Researcher: The target is an XRE family transcriptional regulator from Pseudomonadota: MNPIKAIRERLGVTQAELAQGMNCSQSNVSFYEKGQTVPPQAAKALIAFAAEREQVVTFDQIYADSTQPAA

The starting antibody Fv is: VH: QITLKESGPTLVKPTQTLTLTCTFSGFNWDIDLVGISWIRQPPGKALEWLASIFRDGDKLNNPSLKSRLTVTKDTSKNQVVLTMTNMDPVDTATYYCAREFSSDDGYEAFDVWGQGTLVTVSS VL: DIQMTQSPSSLSTSVGDRVTITCRASQGINSRLAWYQQKPGKAPKLLIYAASTLQSGVASRFSGSGSGTDFTFTISSLQPEDVATYFCQQNFKEPHTFGQGTKLEIK

Modelled complex:
Amino acid sequence: MNPIKAIRERLGVTQAELAQGMNCSQSNVSFYEKGQTVPPQAAKALIAFAAEREQVVTFDQIYADSTQPAA
Amino acid sequence: QITLKESGPTLVKPTQTLTLTCTFSGFNWDIDLVGISWIRQPPGKALEWLASIFRDGDKLNNPSLKSRLTVTKDTSKNQVVLTMTNMDPVDTATYYCAREFSSDDGYEAFDVWGQGTLVTVSS
Amino acid sequence: DIQMTQSPSSLSTSVGDRVTITCRASQGINSRLAWYQQKPGKAPKLLIYAASTLQSGVASRFSGSGSGTDFTFTISSLQPEDVATYFCQQNFKEPHTFGQGTKLEIK
């Protein structure tokens, strides 16, 4: 399972809700769930969004399926 | 060369269902992270986004039209199909398919458009 | 839905003139805005995305600026082939919405 999709399902939110929390479009979330590398600012926003819901999300979890995208 | 081409009926009666096909070439949906979108333009009016579909079957619909729209794909044929039910004269428009990309920084746009097909809904 | 309002609705000017078109969003969209050119009888063509990034293959006389709610599209020196309608479009939140367009003509 794509790591962004797995995180979203664990948080119990829709793509639209995640997009709002990440300050991006729902299309952006769909692209991330298909393997587009999450930009650093979006990754920070995802972590902050999860923290508001008392969930811990790490950069390692966001980039878990790929070691090449982040650098 | 990336191309998209719309095909389907040009005249539809009110209450009928419209089915349009977008045939694309010049990119590999299994490799390229892009979406295919349907966008329409009523005569003399602004463009209106209808729906988007992605390679894994994820779909987004314009909420104002959600109950009337179905978008599907057949990647073996390089096709995306739009179905729109209960057509009305206000749905008369040029219908485009377009490719949606996202930049490395997450900025989106429609970078390649089909030529469009005019669909007239005649009472 | 985010409303996109363009100004002016139409513009008639001379070859070589500087053209300025504005687009205002009903709420902040950061820099998630694209500009399209549509010539009569043709499909839209992407010119600019991310408010100011020129699409590959697009002439350098086209430029864009702005962020938040107020955006500007500029043609530095109008050419005869620039006769078209120009649309802005926001990509911040679905539904993606377009401005009503600015029809550009040459006197």
């Amino acid at each position: 399972m794509n790591p962004i999709k797995a995180i979203r399902e664990r948080l119990g939110v829709t793509q639209a809700e995640l997009a709002q929390g990440m300050n991006c479009s729902q299309s952006n979330v769909s692209f991330y769930e298909k393997g587009q590398t999450v930009p650093p600012q979006a990754a920070k926003a995802l972590i902050a969004f999860a923290a508001e819901r008392e969930q811990v999300v790490t950069f390692d979890q966001i980039y878990a399926d790929s070691t090449q995208p982040a650098a | 060369q990336i191309t998209l081409k719309e095909s389907g009926p040009t005249l539809v009666k009110p209450t009928q269902t419209l089915t349009l096909t977008c045939t694309f070439s010049g990119f590999n949906w299994d490799i390229d992270l892009v979406g295919i979108s349907w966008i329409r333009q009523p005569p003399g009016k602004a463009l209106e986004w209808l729906a988007s579909i992605f390679r894994d079957g994820d779909k987004l619909n314009n909420p104002s039209l959600k109950s009337r729209l179905t978008v599907t794909k057949d990647t073996s044929k390089n096709q995306v199909v739009l179905t729109m039910t209960n057509m009305d004269p206000v749905d008369t428009a040029t219908y485009y398919c377009a490719r949606e990309f996202s930049s490395d920084d997450g900025y989106e746009a429609f970078d390649v458009w089909g030529q469009g097909t005019l669909v007239t809904v005649s009472s | 839905d985010i409303q996109m309002t363009q100004s002016p609705s139409s513009l008639s000017t001379s070859v070589g003139d500087r053209v300025t078109i504005t687009c205002r969003a009903s709420q902040g969209i950061n820099s998630r805005l694209a500009w399209y050119q549509q010539k009569p009888g043709k499909a839209p063509k992407l010119l600019i995305y991310a408010a100011s990034t020129l699409q590959s293959g697009v002439a350098s006389r086209f430029s864009g600026s702005g962020s938040g709610t107020d955006f500007t599209f500029t043609i530095s020196s109008l050419q005869p082939e620039d006769v078209a309608t120009y649309f802005c479009q926001q990509n911040f939140k679905e539904p993606h919405t377009f401005g009503q367009g600015t029809k550009l003509e040459i006197k």

Modeller: All structures and binding effects discussed here are computed predictions, not measurements.

Researcher: Numbering sequentially along the heavy chain (HC) and light chain (LC), if we swap in HC D56S and LC E94D, does the binder hold on any differently?

Modeller: Yes, its predicted hold is far weaker. In the baseline, our best design so far, HC Asp56 forms a salt bridge with target Lys34, and LC Glu94 hydrogen-bonds to the backbone of target Gln26 and Ser27. The variant has no reliable pose. Serine lacks the charge and aspartate has less reach, so either could be responsible.

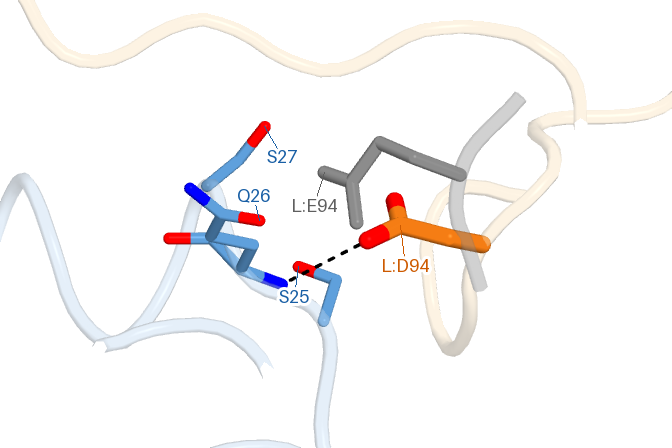
LC E94D beside target Ser25, Gln26 and Ser27, with the old side chain gray, the new one orange and target residues blue. In every panel, a dashed line is a polar contact in that particular model; a bond that most other predictions lack is treated as absent in the text.

Researcher: Does HC V34D with LC N91L favour binding or disfavour it?

Modeller: It strongly disfavours it in the model. HC Val34 only grazes target Phe31, as LC Asn91 does target Ser25, yet the variant cannot be placed with confidence. Such slight contacts don't explain the loss.

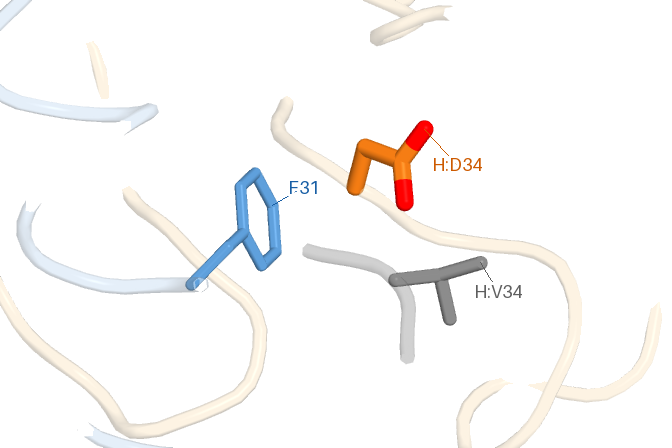
HC V34D near target Phe31.

Researcher: Would HC E108S with LC R32F likely compromise the hold?

Modeller: Yes, a weaker hold is predicted. HC Glu108 hydrogen-bonds to target Ser25 and the Asn28 backbone, while LC Arg32 also bonds to that asparagine. Serine makes no lasting contact and phenylalanine merely brushes target Asn28, so this polar patch loses both partners.

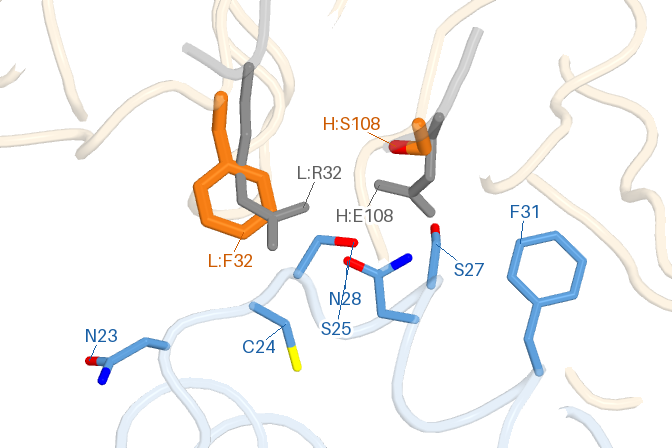
HC E108S and LC R32F around target Ser25, Ser27 and Asn28.

Researcher: Can you tell me whether HC S102Y improves or worsens binding?

Modeller: It greatly worsens predicted binding. HC Ser102 rests against target Phe31 and hydrogen-bonds to target Gln36. Tyrosine gives no dependable pose, perhaps because its ring is too large for that space.

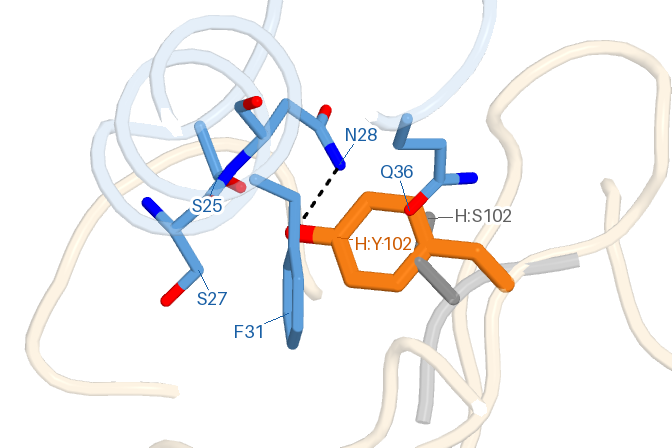
HC S102Y with target Asn28, Phe31 and Gln36.

Researcher: With HC Y107F, does the binder hold on any differently?

Modeller: Not really, by the prediction. Neither ring makes steady contact with the target, so the hydroxyl seems to matter little. The baseline keeps tyrosine.

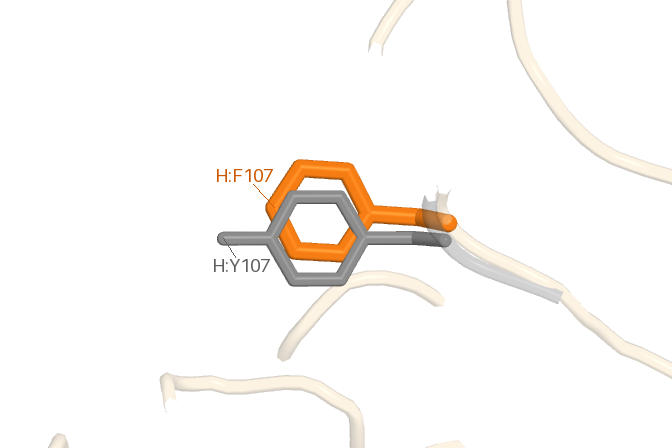
HC Y107F, with no target residue close enough to draw.

Researcher: Does HC L33H favour binding or disfavour it?

Modeller: It is predicted to disfavour it. HC Leu33, in CDR-H1, lies against target Lys34 and Gln36; histidine meets target Phe31, Gly35 and Gln36. HC Phe54 and Asp58 also stop packing against target Lys34, and HC Glu100 against target Phe31. Leucine seems to support the surrounding fit better.

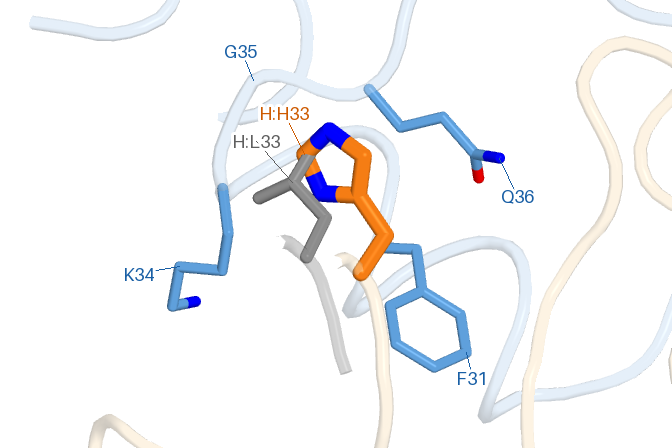
HC L33H among target Phe31, Lys34, Gly35 and Gln36.

Researcher: Would LC R32N compromise the hold?

Modeller: Unlikely; the modelled hold stays about the same. The hydrogen bond to target Asn28 goes, but HC Glu108 gains one to that residue and LC Lys93 settles against target Asn23, which may compensate. Arginine stays in the baseline.

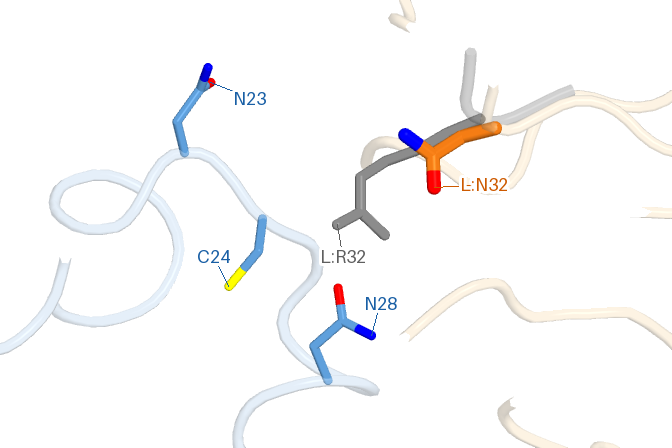
LC R32N near target Asn23, Cys24 and Asn28.

Researcher: Does HC D56M with HC E108I improve or worsen binding?

Modeller: Computed binding is far worse, with no trustworthy pose. Hydrophobic side chains can replace neither the salt bridge from HC Asp56 to target Lys34 nor the hydrogen bonds from HC Glu108. This step can't separate the two losses.

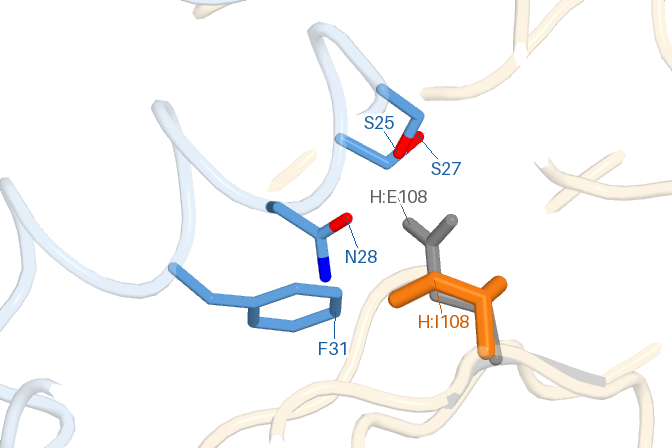
HC E108I beside target Ser25, Ser27 and Asn28.

Researcher: If we swap in HC D58W, does the hold change?

Modeller: Yes, it is expected to weaken sharply. HC Asp58, in CDR-H2, hydrogen-bonds to target Gln15 and Ser30 and pairs with the charge of target Lys34. The variant's placement is uncertain, but a bulky, neutral ring probably can't serve that network.

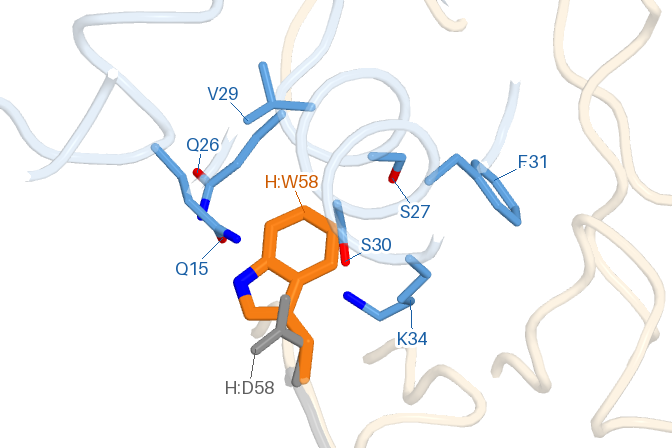
HC D58W laid onto the earlier design's pose, with target Gln15, Ser30 and Lys34.

Researcher: Does HC E100Y with LC E94Q favour binding or disfavour it?

Modeller: It disfavours it, the model suggests. HC Tyr100 keeps glutamate's contacts with target Ser27 and Phe31, whereas LC Gln94 loses the hydrogen bonds to target Gln26 and Ser27. HC Asp58 also loses its bond to target Gln15. The contacts point toward the LC edit, though neither is isolated.

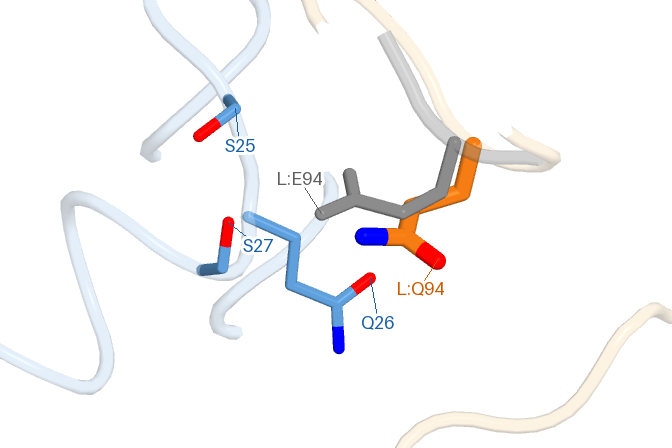
LC E94Q beside target Ser25, Gln26 and Ser27.

Researcher: Would HC E100H likely compromise the hold?

Modeller: Unlikely; the predicted hold tightens, and this becomes the baseline. Histidine, in CDR-H3, stays against target Phe31 but gives up the hydrogen bond to target Ser27. HC Glu108 takes that over, releasing the target's Asn28 backbone. A largely neutral ring may suit the aromatic neighbour better than a carboxylate does.

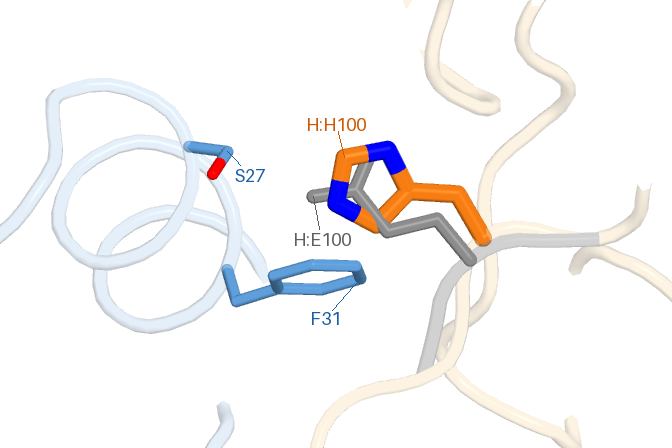
HC E100H with target Ser27 and Phe31.

Researcher: Does HC D104T improve or worsen binding?

Modeller: Neither; it looks neutral in the prediction and isn't kept. Both side chains only skim target Gln36, Thr37 and Pro39, so the charge seems dispensable here.

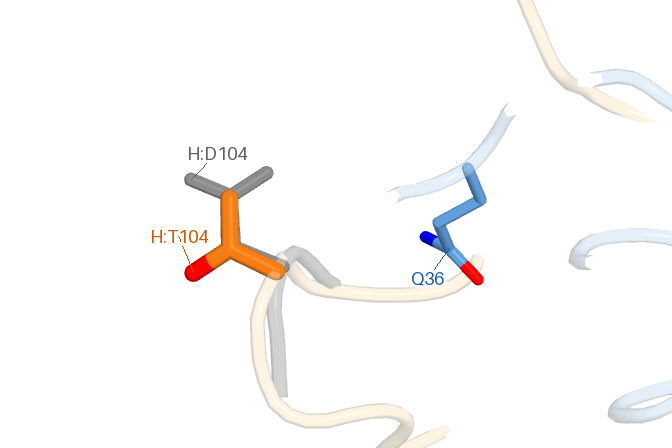
HC D104T near target Gln36.

Researcher: With HC D58E and LC H96F swapped in, does the binder hold on differently?

Modeller: Yes, it is predicted to hold better, and both edits join the baseline. HC Glu58 preserves the bonds to target Gln15, Ser30 and Lys34, and no longer has aspartate's close approach to the negative target Glu33. LC His96 hardly reaches target Ser27, whereas phenylalanine sits against target Ser25. HC Leu33 also gains contact with target Phe31. Less repulsion or fuller packing could explain the gain.

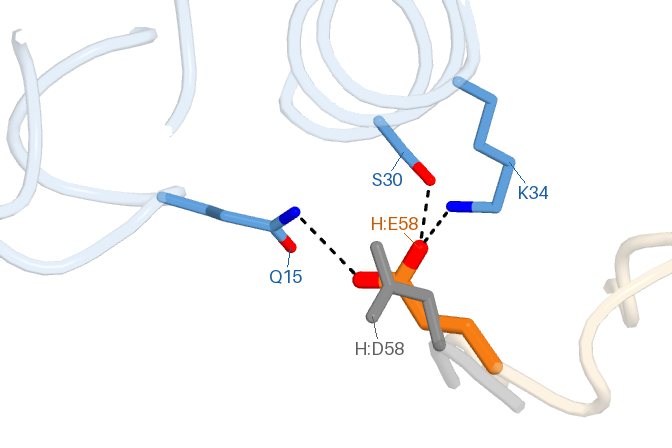
HC D58E with target Gln15, Ser30 and Lys34.

Researcher: Does HC G35L favour binding or disfavour it?

Modeller: It favours predicted binding and is carried forward. Glycine, in CDR-H1, scarcely meets target Phe31, while leucine packs against the ring. That hydrophobic contact apparently outweighs the losses: packing of HC Phe54 on target Ser27 and HC Asp56 on target Lys34, and the bond from HC Arg55 to that lysine's backbone.

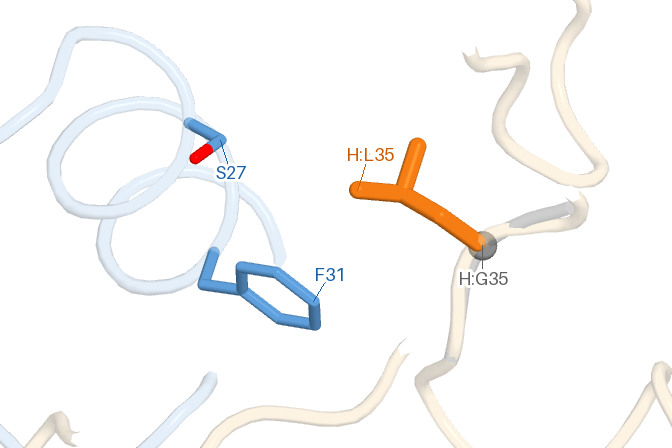
HC G35L beside target Ser27 and Phe31.

Researcher: Would going back with HC E58D compromise the hold?

Modeller: Unlikely; the computed hold is much the same, and glutamate stays. Aspartate loses the hydrogen bonds to target Gln15 and Ser30 but keeps the packing and salt bridge with target Lys34, which may matter more. It also hints that LC H96F drives the earlier paired gain, although the background now differs.

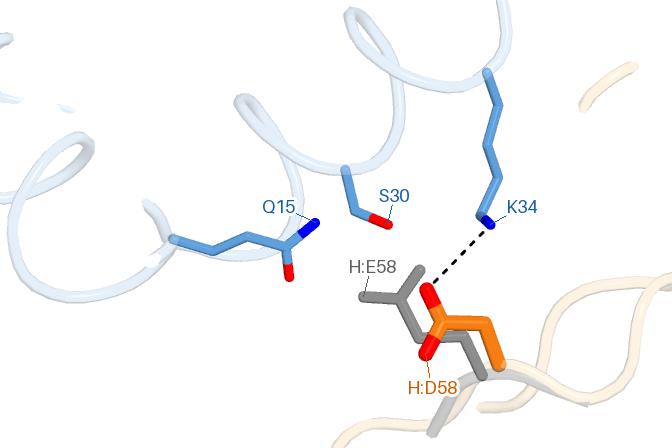
HC E58D with target Gln15, Ser30 and Lys34.

Researcher: Can you tell me whether HC D56E with HC H100F improves or worsens binding?

Modeller: Neither, in the model, so the baseline stands. HC Glu56 keeps the salt bridge to target Lys34 and adds packing. HC Phe100 presses on target Phe31, which histidine now only brushes. HC Glu108 regains its bond to the target's Asn28 backbone, but HC Ser102 loses its backbone bond to target Gln36 and LC Phe96 its packing on target Ser25. These changes may cancel.

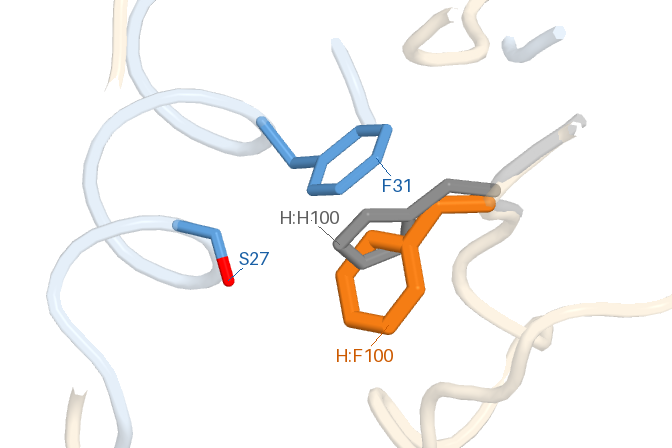
HC H100F near target Ser27 and Phe31.

Researcher: If we swap in HC E108S alone, does the hold change?

Modeller: Yes, the predicted hold is far weaker. HC Glu108 now hydrogen-bonds to target Ser25, Ser27 and Asn28. Serine just grazes the asparagine, and LC Phe96 stops packing against target Ser25. This step isolates the glutamate, whose reach and carboxylate presumably let it span the patch.

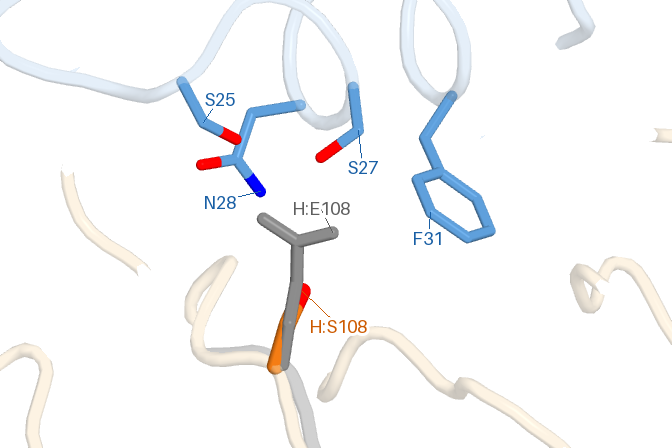
HC E108S beside target Ser25, Ser27 and Asn28.

Researcher: Does HC S102L with HC G106V favour binding or disfavour it?

Modeller: It heavily disfavours modelled binding and leaves the pose uncertain. Leucine lacks the hydroxyl that HC Ser102 offers target Gln36, and valine may distort CDR-H3 where the HC Gly106 backbone bonds to target Asn28. Either edit could also crowd the interface.

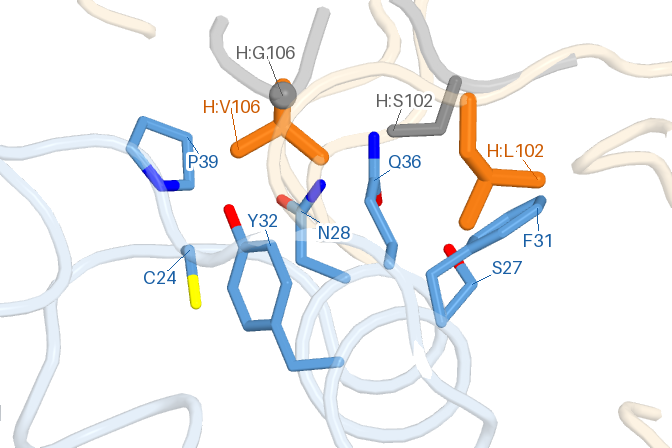
HC S102L and G106V laid onto the earlier design's pose, with target Asn28, Phe31 and Gln36.

Researcher: Which design comes out best overall?

Modeller: The one carrying HC G35L, HC D58E, HC E100H and LC H96F. Its predicted binding is far better than the starting design's, and its interface is modelled with confidence: VH: QITLKESGPTLVKPTQTLTLTCTFSGFNWDIDLVLISWIRQPPGKALEWLASIFRDGEKLNNPSLKSRLTVTKDTSKNQVVLTMTNMDPVDTATYYCARHFSSDDGYEAFDVWGQGTLVTVSS VL: DIQMTQSPSSLSTSVGDRVTITCRASQGINSRLAWYQQKPGKAPKLLIYAASTLQSGVASRFSGSGSGTDFTFTISSLQPEDVATYFCQQNFKEPFTFGQGTKLEIK

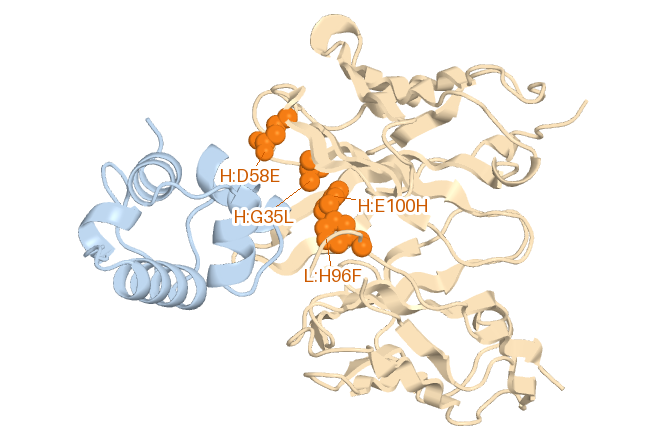
The final complex, with the target pale blue, the binder pale orange and side chains that differ from the start as orange spheres.

Researcher: What does this target want from a binder?

Modeller: The predictions favour long acidic side chains at HC 108 and probably LC 94, hydrogen-bonding along target Ser25 to Asn28. Target Lys34 appears to want acids at HC 56 and 58, where either aspartate or glutamate seems acceptable.

Around target Phe31, they favour hydrophobic packing from HC Leu33 and Leu35, alongside the untested HC Phe54, with histidine, or perhaps phenylalanine, in place of glutamate at HC 100. LC Phe96 probably helps by packing against target Ser25.

They argue against removing those acids, putting histidine at HC 33, or adding bulk at HC Ser102 and possibly HC Gly106. The edits tried at HC 104, HC 107 and LC 32 make little predicted difference.